The target is a bacterial four helix bundle protein.

Target sequence: MLKNYRELKVWQKSYKLCLDIYHATEGFPKEERYGLSQQIRRAAVSVPSNIAEGYGRRTTQQYIHALYLAYGSLCELETQLMLCHDLKYLESIKHKNLHMSLKETERMLKAPIKSLEALEKSRSS

Starting minibinder sequence: SAEEEEEEILLEAIRRLLDPIRNDPDADEDILSNYVMIVKNLVDKPNASPELKRRRAELARAWEARQ

The two are predicted to dock like this:
Amino acid sequence: MLKNYRELKVWQKSYKLCLDIYHATEGFPKEERYGLSQQIRRAAVSVPSNIAEGYGRRTTQQYIHALYLAYGSLCELETQLMLCHDLKYLESIKHKNLHMSLKETERMLKAPIKSLEALEKSRSS
Amino acid sequence: SAEEEEEEILLEAIRRLLDPIRNDPDADEDILSNYVMIVKNLVDKPNASPELKRRRAELARAWEARQ
């Protein structure tokens, strides 16, 4: 099952979000090519990358850690997306759509983290 | 041991999953699918105990039947 991370809905959503970020940043000012455009794309790539990397882990604890790394990247992406909107690099409708996709990805990421942590907490406590 | 503790966690994860798979047609399918796939991957262990082998097979059958 190690190659089956592509069946994860959360991976699929985060991958699509990453593609959408790349498309949305194509029109950013040229001076941001190695600035905000590069930074937001890197954060966007990190989300599905960490989810996929975690799928290769062997323990519940290792998997939770990988999901938290993905969640951290998602928070970074959210901050950068707010900046893109506030700097007027994104139209309001494009920002709204990306934000909705990001929040759905966040919901799908937090659910397994919460469930797996609850299992470990019931054991430890 | 750490191995015994991990198996207990995984057995409980399977137990908690079987109820919504069998009995909750209104569960969020994307969230349920993610959690099932994560658990199925974690329980796919070499040298799994007979109990874990039995329960992971039960999970797989229940998930397939829901599909």
């Amino acid at each position: 099952m190690l190659k089956n991370y592509r069946e994860l809905k959360v991976w699929q959503k985060s991958y699509k979000l990453c593609l959408d970020i790349y498309h949305a940043t194509e029109g950013f000012p040229k001076e941001e090519r190695y600035g905000l455009s590069q930074q937001i794309r890197r954060a966007a790539v990190s989300v599905p990358s960490n989810i996929a990397e975690g799928y290769g882990r062997r323990t519940t604890q290792q998997y939770i850690h990988a999901l938290y790394l993905a969640y951290g990247s998602l928070c970074e992406l959210e901050t950068q997306l707010m900046l893109c909107h506030d700097l007027k690099y994104l139209e309001s409708i494009k920002h709204k759509n990306l934000h909705m996709s990001l929040k759905e990805t966040e919901r799908m990421l937090k659910a397994p983290i919460k469930s797996l942590e609850a299992l470990e907490k019931s054991r430890s406590s | 041991s750490a191995e015994e503790e991990e198996e207990e966690i995984l057995l409980e994860a399977i137990r908690r999953l079987l109820d919504p798979i069998r009995n909750d047609p209104d569960a969020d399918e994307d969230i349920l699918s993610n959690y099932v796939m994560i658990v199925k991957n974690l329980v796919d262990k070499p040298n799994a105990s007979p109990e874990l082998k039995r329960r992971r097979a039960e999970l797989a059958r229940a998930w397939e039947a829901r599909q």

All structures and binding effects described here come from computation, not experiment.

The first trial paired D28K with N41Y and was predicted to be deleterious. Asp28, in a binder loop, had formed a salt bridge with the target's Arg107, and lysine put a like charge there instead. On helix 2, Tyr41 kept the asparagine's hydrogen bond to the backbone of target Tyr55 and also reached target Arg58 and Tyr63. Repulsion may have outweighed those gains, although the two substitutions were not separated. The starting design remained the current lead.

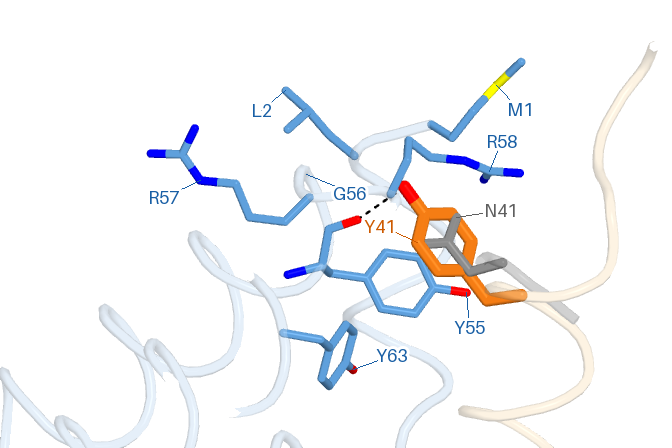
N41Y near target Tyr55, Arg58 and Tyr63, with the old side chain in gray, the new one in orange and target residues in blue. The close-ups each come from a single predicted structure, whose polar contacts are dashed; a bond that most other predictions lack is treated as absent in the text.

I38L, on helix 2, was predicted to be deleterious and was dropped. Isoleucine had rested against the target's Tyr63 and Pro112, and leucine kept both while adding Leu8 and Tyr55. The contacts do not explain why it fared worse.

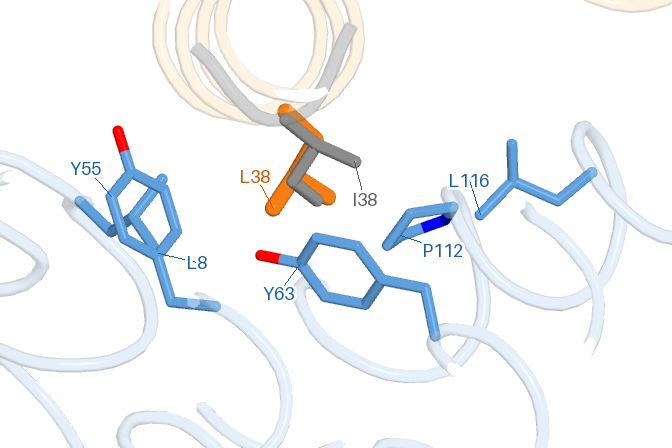
I38L among target Leu8, Tyr55, Tyr63 and Pro112.

Next came P20K with L42F, a combination predicted to be beneficial, which became the current lead. Position 20, on helix 1, made no lasting contact with the target as either residue. On helix 2, Leu42 had lain against target Arg58, Thr59 and Thr60, and phenylalanine extended that patch to Tyr63. A larger ring meeting an aromatic neighbor is a plausible source of the gain, but removing a proline from a helix could also have helped.

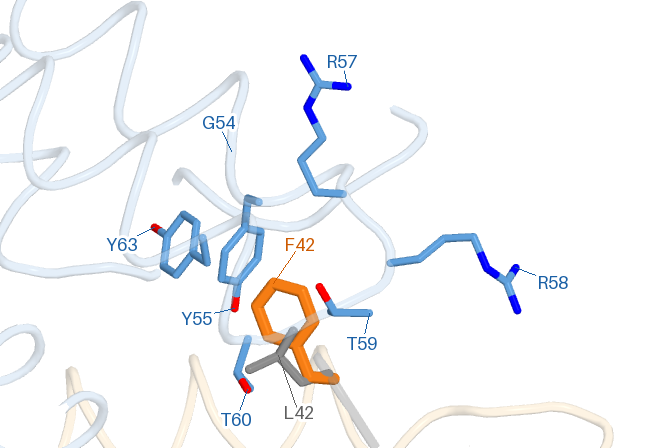
L42F beside target Arg58, Thr59, Thr60 and Tyr63.

For F42L together with R55K, the predicted effect was deleterious, so neither was kept. Back as leucine, binder residue 42 touched target Thr59 and Thr60 but lost Arg58 and Tyr63. Binder position 55, on helix 3, had no stable target partner before or after. This supported the case for a ring at 42, though again with a second substitution present.

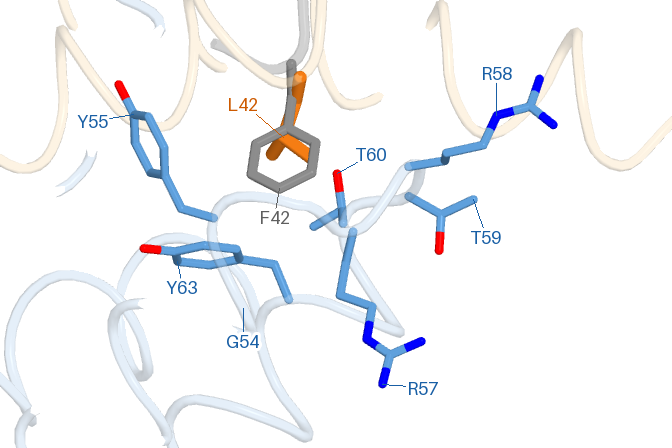
F42L with target Arg58, Thr59, Thr60 and Tyr63 around it.

K40F alone was predicted to be beneficial and was carried forward. Neither lysine in the current lead nor the new phenylalanine held a steady target contact from this helix 2 position. The binder's Lys45, in a nearby loop, did gain a hydrogen bond to the backbone of target Arg57, so the benefit may have been indirect.

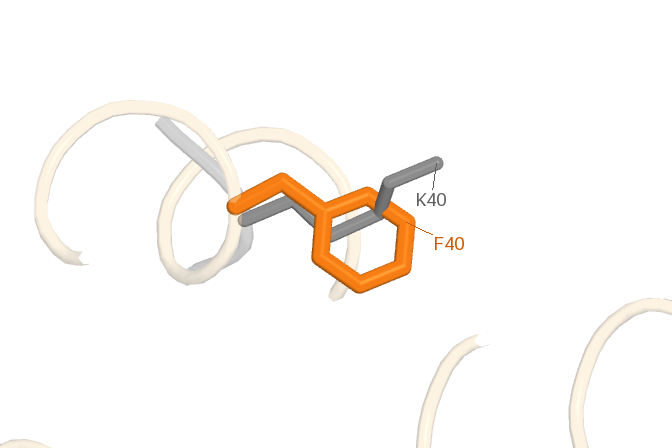
K40F, with no target residue close enough to be drawn.

The substitution I31P was predicted to be strongly deleterious. Ile31, on helix 2, had packed against the target's Ala111, and with proline the binder could no longer be placed reliably on the target. Proline lacks the amide hydrogen used in helical hydrogen bonding, so it may have distorted the helix as well as disturbing that contact. Isoleucine stayed.

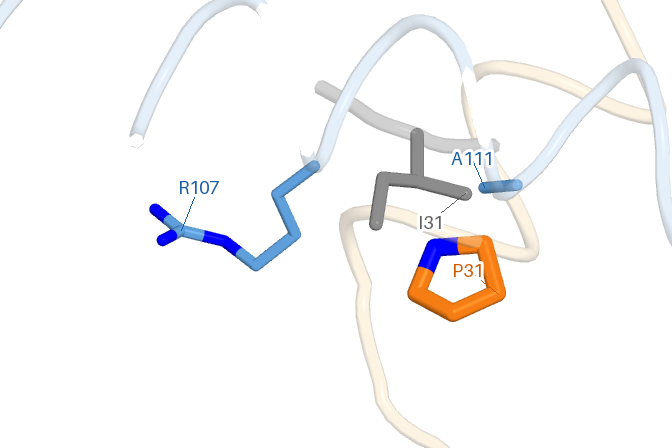
I31P near target Arg107 and Ala111.

Combining E5D and N34F was also predicted to be strongly deleterious, leaving the current lead unchanged. Glu5, on helix 1, had made a salt bridge with target Arg123, while Asn34, on helix 2, had hydrogen bonded to the backbone of target Lys9 and Val10. The variant gave no dependable complex to inspect. Aspartate keeps the charge with less reach, whereas a phenyl ring cannot replace an amide's hydrogen bonds, which makes N34F the likelier, though unproven, cause.

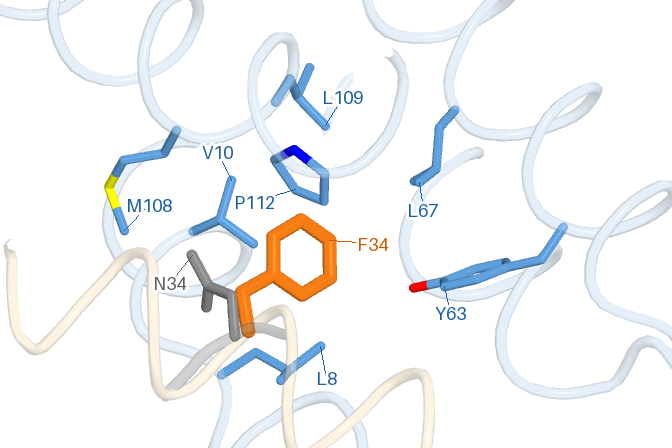
N34F among target Leu8, Val10, Met108 and Pro112.

Two helix 1 substitutions, E6L and I9L, were together predicted to be highly deleterious and were discarded. Glu6 had hydrogen bonded to both the backbone and side chain of target Thr60, and Ile9 had leaned on target Leu119 and Arg123. Afterward the binding mode was uncertain. Leucine at 6 could not supply the glutamate's polar bonds, a reasonable explanation, although the altered shape at 9 may have contributed.

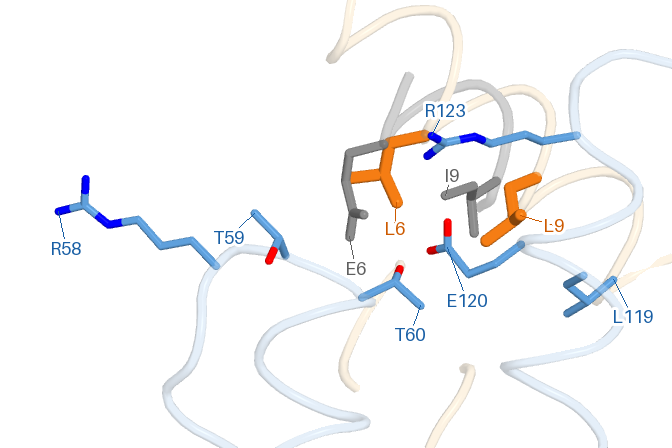
E6L and I9L facing target Thr59, Thr60, Leu119 and Arg123.

With E5L and D28L, the prediction was strongly deleterious, and the current lead stood. These leucines removed the charges behind the salt bridges from binder Glu5 to target Arg123 and from binder Asp28 to target Arg107, and no convincing bound arrangement emerged. Charge pairing probably mattered, but the trial could not show at which site.

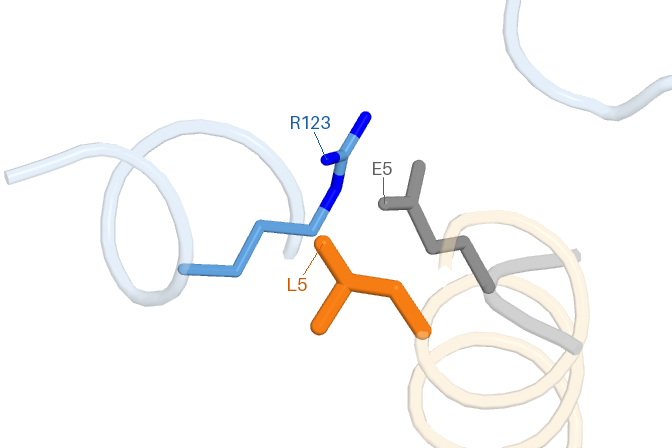
E5L next to target Arg123.

E7F, on helix 1, was predicted to be severely deleterious and was not retained. Binder Glu7 had no persistent contact with the target, yet the variant could not be docked with any confidence. The interface contacts offer no explanation.

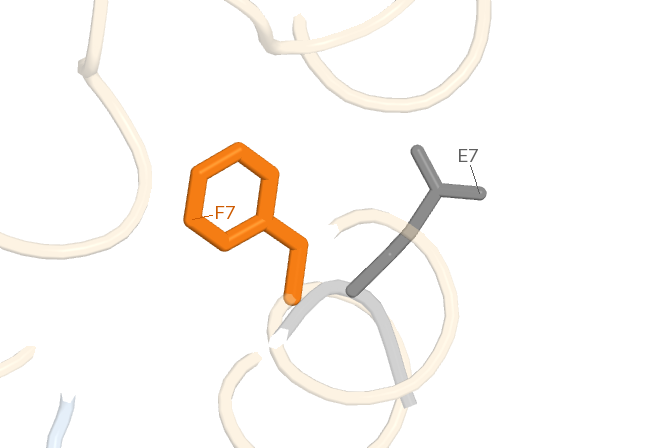
E7F on the binder, with no target residue within drawing distance.

The charge reversal E8R was predicted to be neutral, so glutamate stayed. Both side chains only grazed the target's Arg123 from helix 1, and binder Ile9 lost its contact with that arginine. Position 8 seemed too peripheral for its charge to count for much.

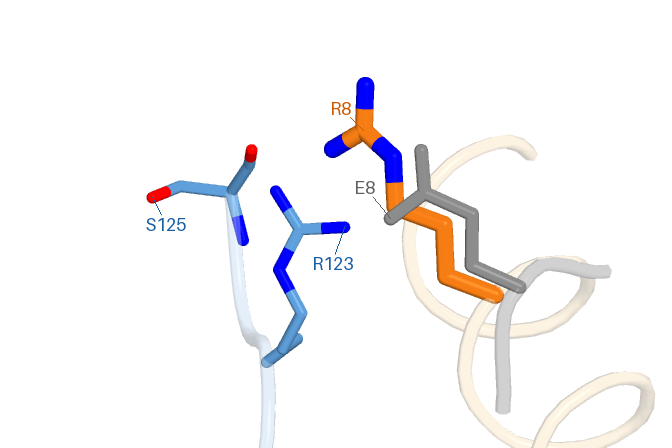
E8R near target Arg123 and Ser125.

N34D, tried on its own, was predicted to be beneficial and joined the current lead. Aspartate preserved the hydrogen bonds to the backbone of target Lys9 and Val10, while its packing shifted from Lys9 and Val10 to Leu8 and Lys9. Elsewhere, binder Phe42 picked up target Tyr55, and binder Ile9 let go of target Arg123. A carboxylate is a good acceptor for backbone amides, and the target's nearby lysine may have favored the negative charge, all with little change in size.

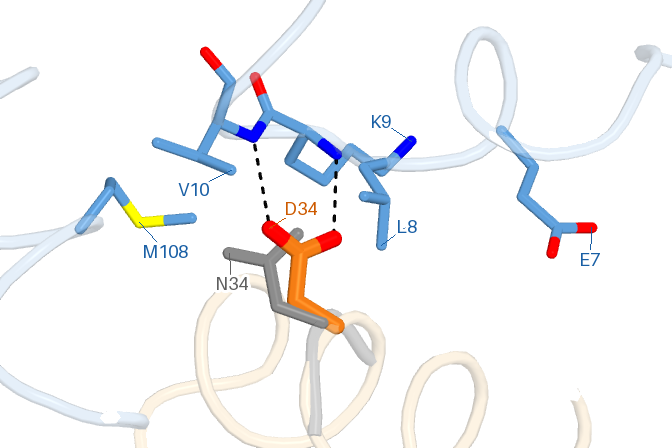
N34D alongside target Leu8, Lys9 and Val10.

Shortening a helix 1 side chain with E8D had a neutral predicted effect and was not adopted. Glu8 now lay against target Arg123, and aspartate kept that contact and added a salt bridge. Ion pairs at the edge of an interface compete with water, which might explain why this one brought no clear advantage.

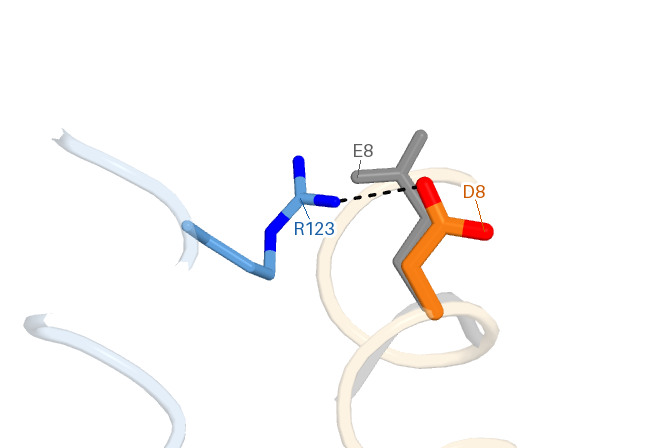
E8D beside target Arg123.

E5F and F42Y together were predicted to be neutral, and the current lead was kept. Phe5 gave up the salt bridge to target Arg123 but packed against that residue and Glu120. Tyr42 retained most of the phenylalanine's packing and hydrogen bonded to the backbone of target Gly54, Tyr55 and Arg57, while binder Lys45 moved its hydrogen bond from the backbone of target Arg57 to that of Arg58. A gain and a loss may have cancelled, or both substitutions may have mattered little. In this setting, at least, the salt bridge at 5 was dispensable.

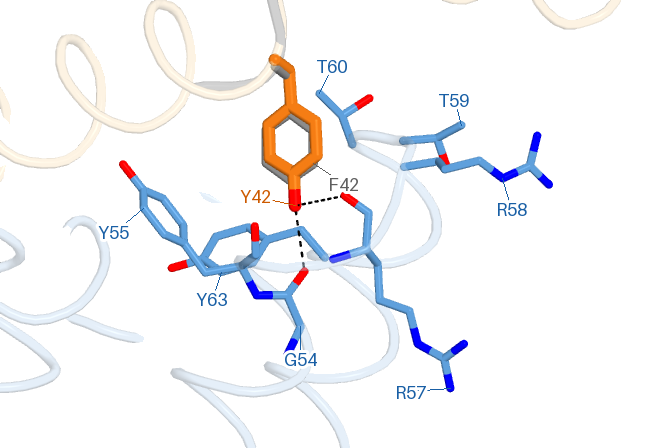
F42Y near target Gly54, Tyr55, Arg57 and Tyr63.

On helix 2, D34L with N41I was predicted to be strongly deleterious and was rejected. Asp34 had bonded to the backbone of target Lys9 and Val10, and Asn41 to that of target Tyr55. The variant had no well-defined position on the target. Aliphatic side chains cannot make such bonds and may have left those backbone groups unsatisfied, although the share of each substitution is unknown.

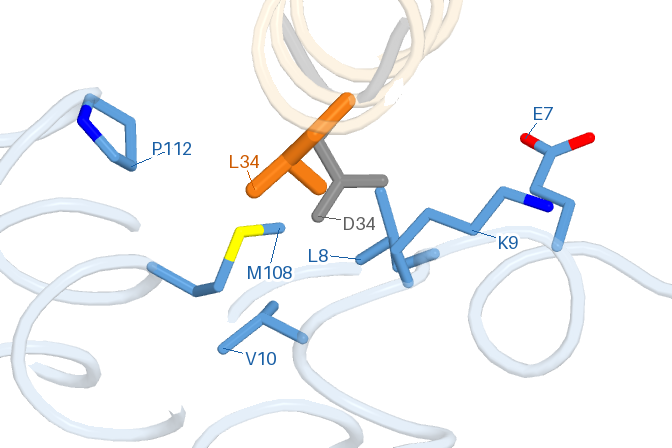
D34L, with the variant laid onto the earlier design's pose, near target Leu8, Lys9 and Val10.

The pair D30S and M37I, also on helix 2, came out neutral in the prediction and was not taken up. Ser30 kept the aspartate's contact with target Lys9 but lost Met108. Ile37 still touched target Glu7 and added packing against Leu8 and Tyr55, but lacked the hydrogen bond from the methionine's backbone to Tyr55. Binder Ile9 and Phe42 also lost contact with target Glu120 and Tyr55, respectively. These exchanges appeared roughly to balance.

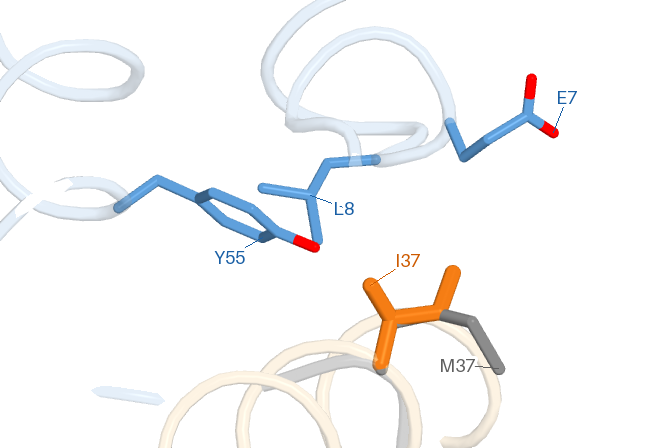
M37I against target Glu7, Leu8 and Tyr55.

The best design overall carried P20K, N34D, K40F and L42F, which together were predicted to be strongly beneficial relative to the start.

Final sequence: SAEEEEEEILLEAIRRLLDKIRNDPDADEDILSDYVMIVFNFVDKPNASPELKRRRAELARAWEARQ

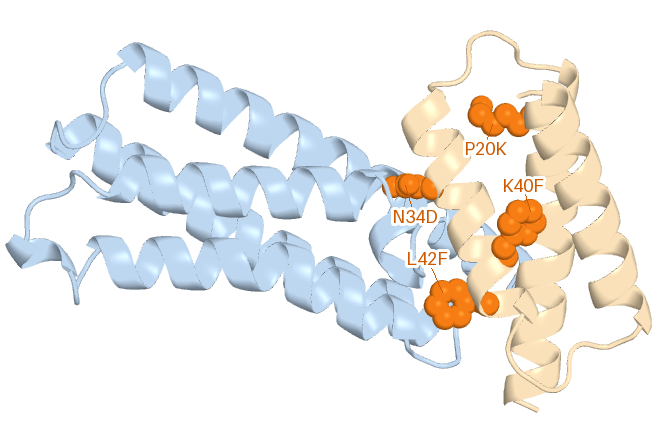
The whole final complex, with the target in pale blue, the binder in pale orange and side chains that differ from the start as orange spheres.

Against this target, the predictions favor a binder whose helix 2 offers small polar side chains to the target's backbone: aspartate at 34 for Lys9 and Val10, and probably asparagine at 41 for Tyr55. They favor isoleucine over leucine at 38, against target Tyr63 and Pro112, and apparently an aromatic ring at 42, against target Arg58 to Thr60 and Tyr63. Phenylalanine is preferred to lysine at 40, despite having no steady target partner. Around this core, the best design kept Glu6 bonded to target Thr60, Asp28 paired with target Arg107, and Ile9 and Ile31 against target Leu119 and Ala111, respectively. Binder position 8 accepted either charge, and 5, 30 and 37 showed some latitude in paired substitutions. The predictions argue against proline at 31 and phenylalanine at 7 and, on the less certain evidence of paired substitutions, against hydrophobic residues at 6, 34 and 41 or losing the negative charge at 28.